# A minibinder against the thioesterase THEM4

The binder covers a surface near the N terminus of the acyl-coenzyme A thioesterase THEM4 from Rhodothermales: a helix with both greasy and charged side chains, the loop leading into it, and a short helix nearby. The binder has 94 residues and meets this surface with a β-sheet and its loops. All structures and binding outcomes here come from computation, and none has been measured.

Target sequence: MAAPTDPEFLNALGRMADMGAKGLKLPPPVFHEMKAEPLDFQRGDANGLGASMKVRFPVLEQWQNPMGHMQGGAIAMAMDNVIGPLSYLAAPPSATTQMNLTYLAPITPEAEHIEIEARVTMLAGRSVVIDAELTLPDGTIAALARATSVIVRPKK

Starting binder sequence: MEEYKIDVKLERKNGRLRVVVEADKPVKIRVLGIAESEDGKKYWLAVEVGTPSYFYFVPLTEEQAKELREALEKEGVEVEGPDGEIELIKAANN

This is the structural model for those sequences.
């Protein structure tokens, strides 16, 4: 039934478990508040390049603006809840320094859910670039994000 | 958050370790394997449970980690879900 777990994924899980034992909360409470449903994770190369994660979120009325569209801030929060976990699982620890979002189509309750897929698209020195795409069930791309993070491991 | 009240624990029954998942609704359960700290001194059984899926980490002694690793390779580890059904789960290490 289930495929064997990738040894590199087990290593990432060990880092997550050890971080939790040191008082960090993983996954963060907002992940659950938005009712996120992880759908897929793909390991990239040895450095994390090409790693991806896909997460589904229901479209909740509590996140709507008065026009009945999902608020841009809620979209950003959903994006961050895919980009963040992807970075923890795929790459050395990093701190996000920039996130740019482009809102392309309204998200209304008729969609019922959104899916966000994030991918590590570039590694340059200590910089990690993650691109994310938000799609509706009909295939419409409703938002895009690019996050830049800096790897925070100690200097030599 | 009532729909996400999930607990994952170990118990010993008939001389064997088994995994018990308690939840207030039906959940999917997947045993991911044995996770280790970077220094190799801490061990957890990593289990993915629920909707949305959560990673649960059950702390293990070194002896428990050895026992579960052997069981995952051979006869499997018993996992009892919230409905009382028991599955036998193996994980390939190679």
């Amino acid at each position: 039934m289930a495929a064997p777990t990738d040894p590199e994924f087990l290593n990432a899980l060990g880092r997550m478990a050890d971080m939790g034992a040191k008082g960090l909360k993983l996954p963060p409470p907002v992940f659950h508040e938005m009712k996120a449903e992880p759908l897929d994770f793909q390991r990239g190369d040895a450095n994390g390049l090409g790693a991806s994660m896909k997460v589904r979120f229901p479209v909740l009325e509590q996140w709507q603006n008065p026009m009945g569209h999902m608020q841009g801030g809620a979209i950003a929060m959903a994006m961050d809840n895919v980009i963040g976990p992807l970075s923890y699982l795929a790459a050395p620890p990093s701190a996000t320094t920039q996130m740019n979002l482009t809102y392309l189509a309204p998200i209304t309750p008729e969609a019922e859910h959104i899916e966000i897929e994030a991918r590590v698209t570039m590694l340059a020195g200590r910089s990690v670039v993650i691109d994310a795409e938000l799609t509706l069930p009909d295939g419409t791309i409703a938002a895009l994000a690019r996050a830049t993070s800096v790897i925070v491991r100690p200097k030599k | 958050m009532e729909e996400y009240k999930i607990d994952v624990k170990l118990e010993r029954k008939n001389g064997r370790l088994r995994v018990v998942v308690e939840a207030d609704k039906p959940v999917k359960i997947r045993v991911l394997g044995i996770a280790e700290s970077e220094d190799g001194k801490k061990y957890w059984l990593a289990v993915e449970v629920g909707t949305p899926s959560y990673f649960y980490f059950v702390p293990l002694t070194e002896e428990q980690a050895k026992e579960l690793r052997e069981a995952l390779e051979k006869e499997g580890v018993e996992v009892e879900g919230p409905d009382g059904e028991i599955e036998l789960i193996k994980a390939a290490n190679n």

In the starting model, binder A35, F55 and F57 gather around target L13, while W44 rests against target A17 and D18. Each trial modifies the current lead, initially this design, and is compared with it. Substitution positions always refer to the binder.

## The margins of the sheet

Trial 1 changes R to Y at position 30, in strand 3, where the arginine only brushes target A2 and A3. Predicted affinity decreases relative to the current lead. The variant cannot be placed on the target with confidence, so its contacts are unknown, and the arginine's faint ones do not explain the loss.

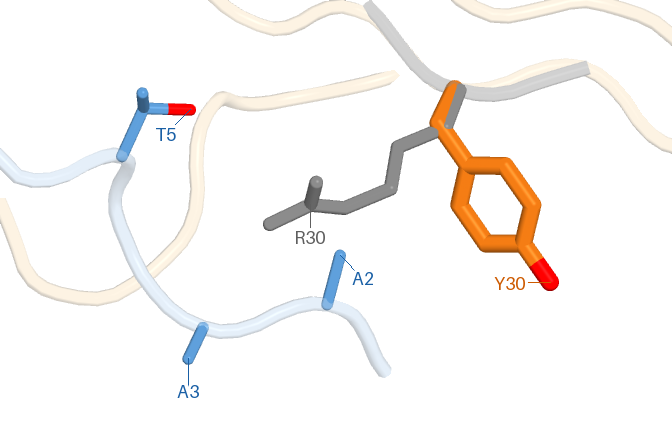
R to Y at position 30, overlaid on the earlier pose near target A2, A3 and T5, with the old side chain gray, the new one orange and target residues blue. Throughout, dashed lines are the polar contacts of just the one model drawn; the text counts only contacts that most of the models share.

For trial 2, consider Y to H at position 4, I to V at 34, K to A at 42 and P to L at 52. Binder K42 forms a salt bridge with target D18, I34 grazes target L10, P52 grazes target H32 and K35, and Y4 has no stable partner. Predicted affinity is lowered, with no reliable pose. Alanine cannot keep the salt bridge, a plausible cause, though any of the substitutions could contribute.

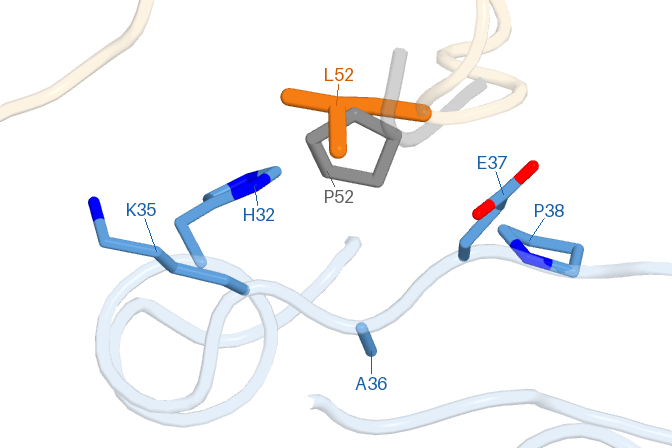
P to L at position 52, overlaid on the earlier pose beside target H32 and K35.

Trial 3 shortens E to D at position 36, a strand 3 residue in marginal contact with target G14. According to the prediction, the binder becomes worse at holding the target, and its placement is uncertain. The charge is unchanged, so aspartate's poorer fit to β-strands may be responsible.

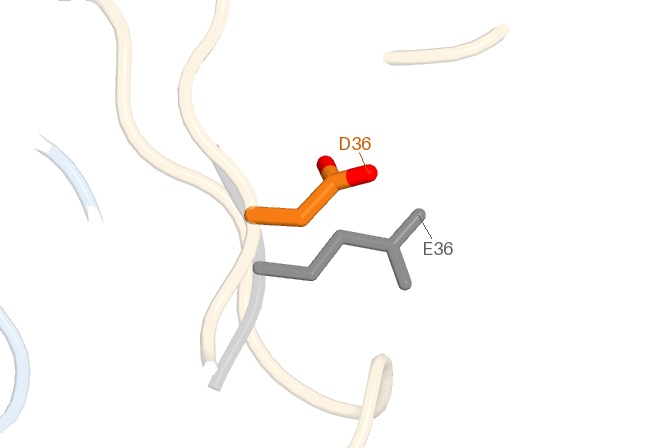
E to D at position 36, with no target residue close enough to be drawn.

## The face against the long helix

Trial 4 combines I to M at position 34, K to H at 42, T to Y at 51 and F to T at 57. Binder F57, in strand 5, lies against target L13 and A17. I34 skims target L10, K42 pairs with target D18, and T51 makes no lasting contact. Predicted binding is worse than that of the current lead, and no convincing pose emerges. Giving up an aromatic ring and a dependable positive charge together may weaken the grip on the helix.

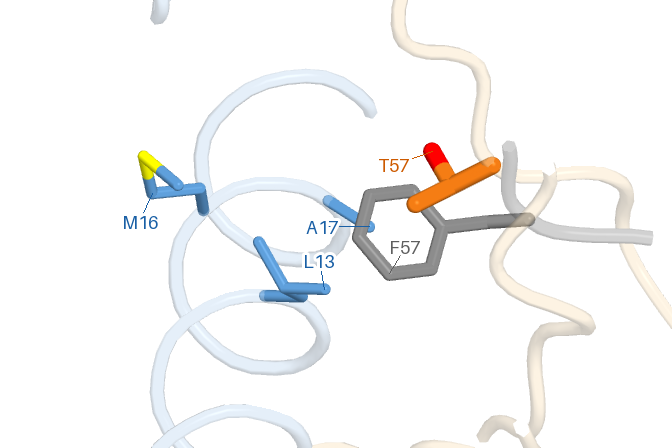
F to T at position 57, with target L13, M16 and A17.

Trial 5 brings E to Y at position 3, A to P at 46, P to G at 52 and F to K at 55. Binder F55 covers target F9 and L13. A46 just reaches target L13, P52 just reaches target H32 and K35, and E3 has no steady partner. With these in place, the binder is predicted to bind much more loosely, in no well-defined position. Lysine would bring charge into a greasy patch and proline could disrupt strand 4, but their effects cannot be separated.

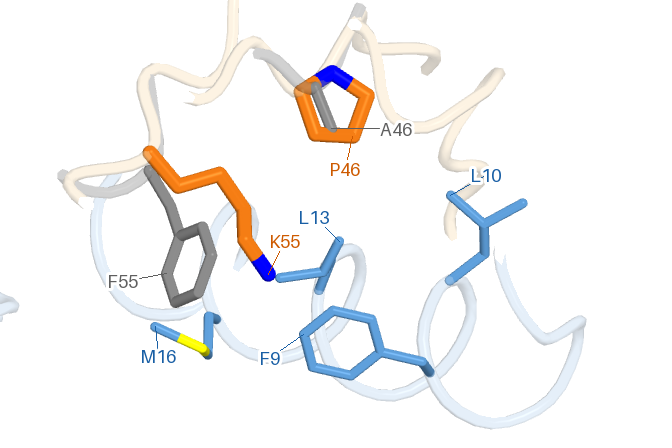
F to K at position 55 and A to P at 46, overlaid on the earlier pose near target F9, L10, L13 and M16.

Trial 6 changes only A to M at position 35, where the strand 3 methyl group sits against target L13. The variant shows far poorer predicted binding and cannot be reliably placed. Methionine is hydrophobic too, so size is the likely problem: the sheet seems to approach the helix too closely here for a long side chain.

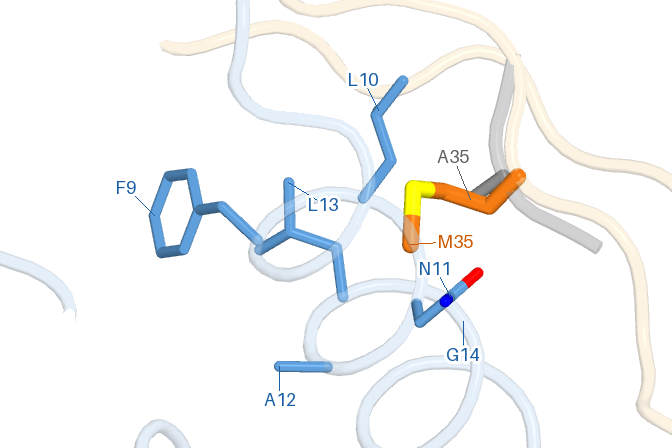
A to M at position 35, overlaid on the earlier pose against target L10, L13 and G14.

Trial 7 makes R to T at position 30, E to R at 36, W to F at 44 and F to D at 57. Binder W44 and F57 together cover target L13, A17 and D18, while R30 lightly touches target A2 and A3, and E36 target G14. Predicted affinity falls steeply, leaving no trustworthy pose. A carboxylate facing leucine and alanine is my first suspect, although the smaller ring at 44 may also cost contact.

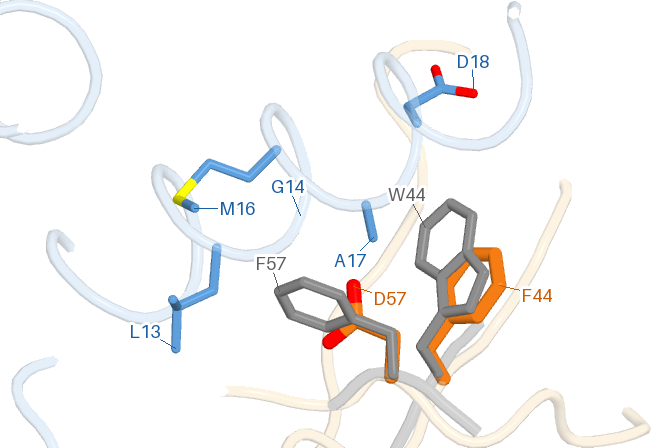
F to D at position 57 and W to F at 44, overlaid on the earlier pose along target L13, A17 and D18.

## The binder's N terminus and the contacts along both helices

In trial 8, consider M to K at position 1, where the methionine glances off target H32 and E33. Predicted affinity is lowered. Lysine might in principle pair with that glutamate, but the pose is too uncertain to show it, and the contacts offer no explanation.

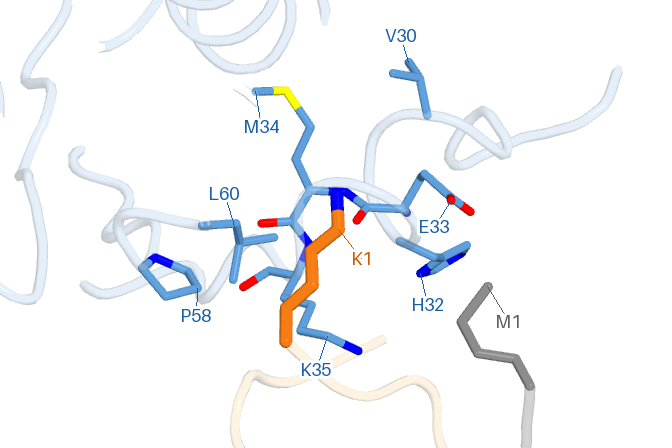
M to K at position 1, overlaid on the earlier pose near target H32 and E33.

Trial 9 pairs G to W at position 33 with E to D at 38. Binder G33, in strand 3, is just within reach of target L10, and the loop residue E38 leans on target R15. The prediction makes the binder much worse at holding the target and yields no dependable pose. Tryptophan probably crowds the helix where glycine lets it come close, though it is not tested alone.

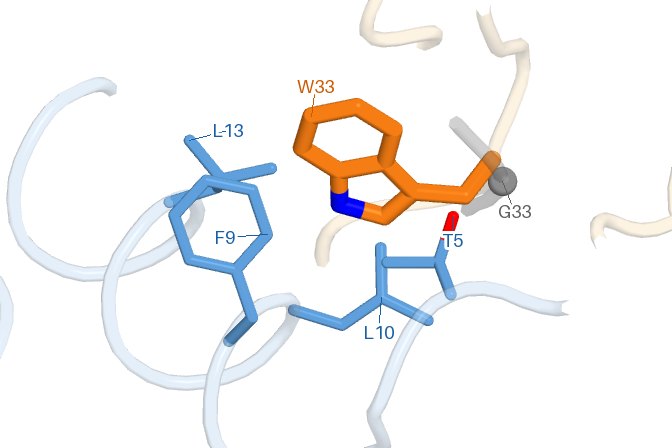
G to W at position 33, overlaid on the earlier pose by target F9, L10 and L13.

Trial 10 changes F to Y at position 57, adding a hydroxyl to the ring that meets target L13 and A17. Predicted binding is worse than the current lead's, and the placement is doubtful. This nonpolar spot may offer the hydroxyl neither room nor a partner, which would also fit the results with threonine and aspartate.

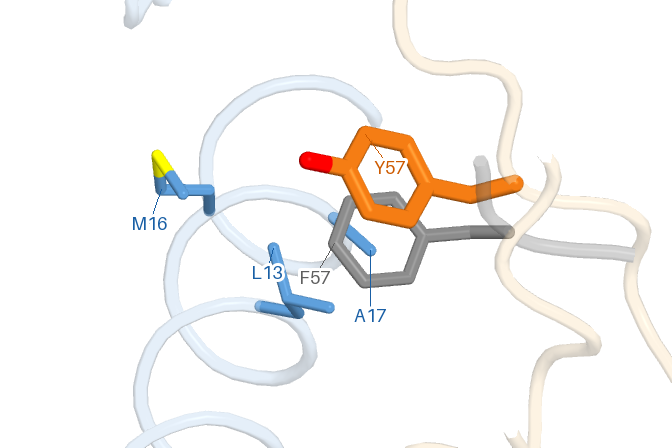
F to Y at position 57, beside target L13, M16 and A17.

Trial 11 introduces L to V at position 32, I to L at 34, Y to L at 54 and A to V at 92. Binder Y54 contacts target P27 and H32, hydrogen bonding to the histidine. L32 makes a backbone hydrogen bond to target T5, while I34 and A92 graze target L10 and P4, respectively. Once they are made, the binder is expected to bind more loosely, and its pose is unresolved. Leucine cannot supply tyrosine's hydrogen bond, one possible cause among several.

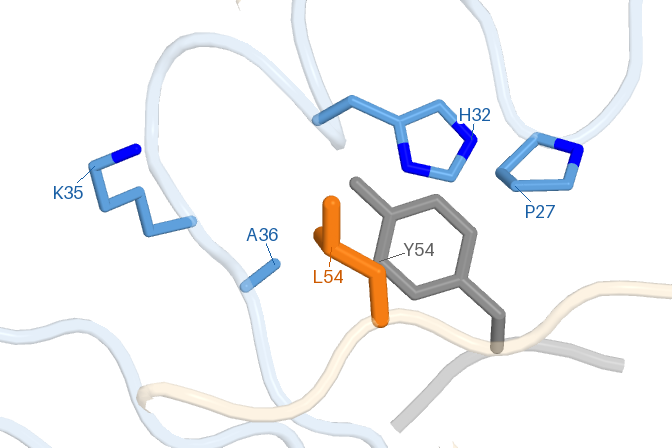
Y to L at position 54, near target P27 and H32.

Trial 12 takes E to D at position 38, W to Y at 44, Y to K at 54 and F to M at 57. The old residues meet target R15, A17 and D18, P27 and H32, and L13 and A17, respectively. The variant shows poorer predicted binding, again without a settled pose. Shrinking or removing several rings at once may leave too little surface against the target.

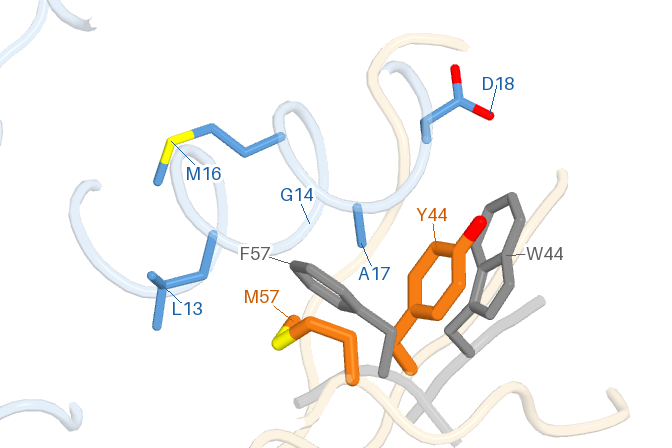
F to M at position 57 and W to Y at 44, along target L13, A17 and D18.

## The loop before strand 5 and the neighbouring strands

Trial 13 changes S to W at position 53, a loop serine with no consistent target contact. Predicted affinity increases relative to the current lead. The tryptophan nestles among target F9, M16, P27, F31, P38, M53 and L89, the pose shifts, and binder F55 gains contact with target M16. The indole appears to fill a hydrophobic pocket that serine leaves empty, anchoring the binder beside the helix. This variant becomes the current lead.

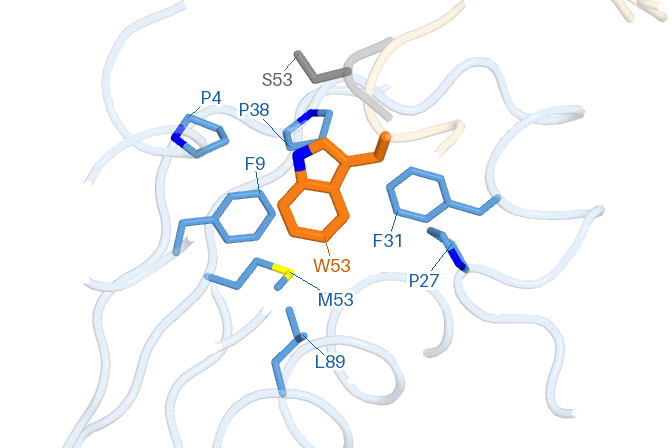
S to W at position 53, among target F9, P27, F31, P38, M53 and L89.

For trial 14, consider A to V at position 35 with W to Y at 44, replacing the methyl against target L13 and the indole over target A17 and D18. Predicted affinity is lowered, and the pose is unreliable even with binder W53 present. Valine may crowd position 35, as methionine seemed to, or tyrosine may cover the helix less well.

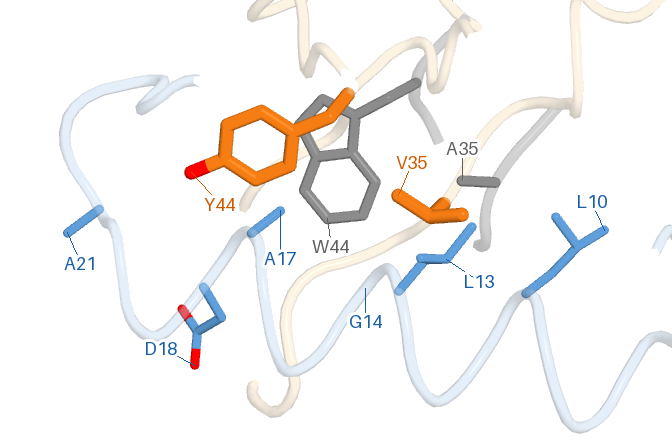
A to V at position 35 and W to Y at 44, facing target L13, G14, A17 and D18.

Trial 15 makes E to V at position 2, L to F at 32, E to F at 36 and N to Y at 94. In the current lead, L32 rests on target L13, E36 brushes target G14, and neither E2 nor N94 has a steady contact. According to the prediction, the binder becomes better at holding the target. Binder F32 now spans target F9 and L13, while F36 still only brushes G14, and V2 and Y94 find no stable partner. The wider hydrophobic contact at 32 is the visible candidate, but it is not isolated. All four substitutions carry forward.

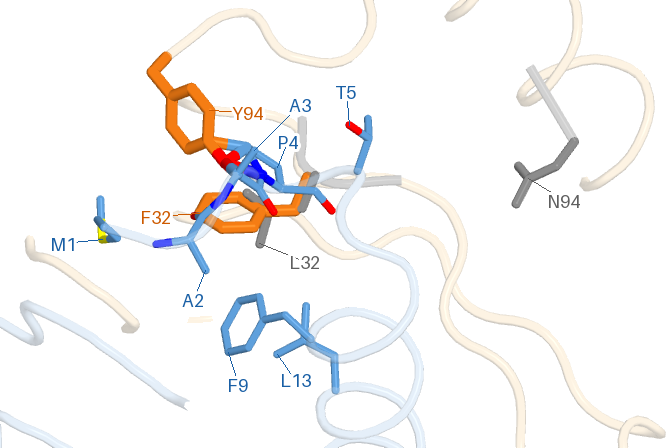
L to F at position 32 and N to Y at 94, with target residues including T5, F9 and L13.

Trial 16 combines E to D at position 38 with Y to R at 54. Binder E38 by now forms a salt bridge with target R15, and Y54 lies against target H32. Predicted binding is far better than that of the current lead, and both substitutions are kept. Binder D38 retains the salt bridge and adds a hydrogen bond to target N11, while R54 stays against the histidine. Binder F36 settles onto target L10 and makes a backbone hydrogen bond to N11, and binder K90 meets target A2. Binder W53 loses contact with target M16, and F55 with target F9.

The shorter acid may draw this edge of the sheet toward the helix, though the arginine could share the credit. D38 also appears in trials 9 and 12, so any benefit seems to depend on the residues around it.

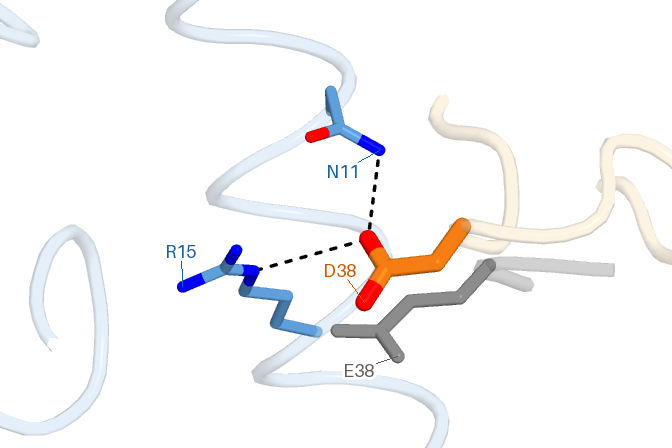
E to D at position 38, with target N11 and R15.

Trial 17 changes F to M at position 36, where the residue now lies on target L10 and N11 and hydrogen bonds to N11 through its backbone. With methionine there, the binder is predicted to bind more loosely. M36 only skims target N11 and G14, the backbone bond is gone, and binder D38 loses its own bond to N11. The flat ring probably steadies this edge in a way that a flexible side chain cannot.

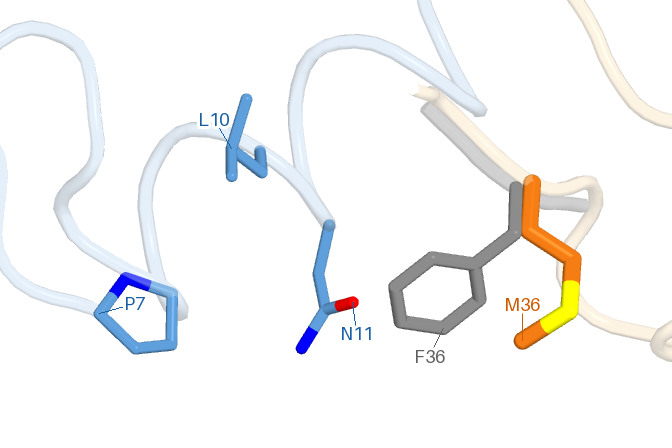
F to M at position 36, near target P7, L10 and N11.

## The whole interface

The best design is the one from trial 16, with a confidently modelled interface and far better predicted binding than the start. It carries V2, F32, F36, D38, W53, R54 and Y94.

Final binder sequence: MVEYKIDVKLERKNGRLRVVVEADKPVKIRVFGIAFSDDGKKYWLAVEVGTPWRFYFVPLTEEQAKELREALEKEGVEVEGPDGEIELIKAANY

In this model, binder T51 hydrogen bonds to target H32. Binder Y94, without a partner when introduced, lies against target F9, D40 and F41, and hydrogen bonds to D6 and the backbone of F41.

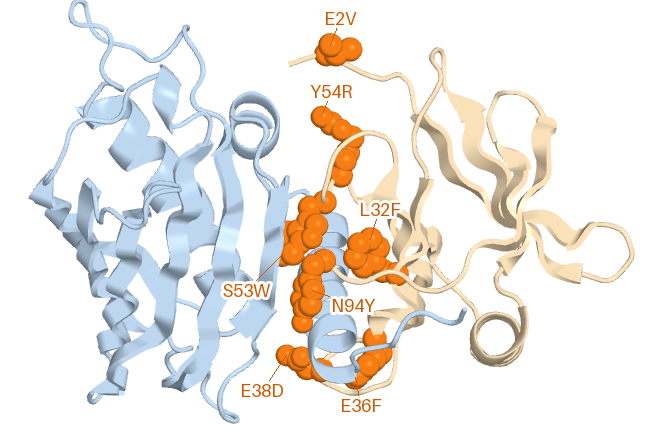
The final complex, with the target pale blue, the binder pale orange and side chains that differ from the start as orange spheres.

The predictions favor a large aromatic at binder position 53, in the pocket lined by target F9, F31 and L89, and phenylalanines at 36, against target L10, and at 57, against target L13 and A17. Position 35 should stay small. Each of these preferences rests on a single substitution.

With less direct support, they favor aromatics at 32, 44, 55 and 94 and glycine at 33. Around that hydrophobic core, they favor aspartate at 38 for target N11 and R15, lysine at 42 for target D18, and arginine at 54 against target H32. They argue against bulk where the sheet lies closest to the helix, polar or charged groups facing target L13, and proline in strand 4. Even light contacts deserve care, since single substitutions at positions 1, 30 and 36 each lower the starting design's predicted affinity.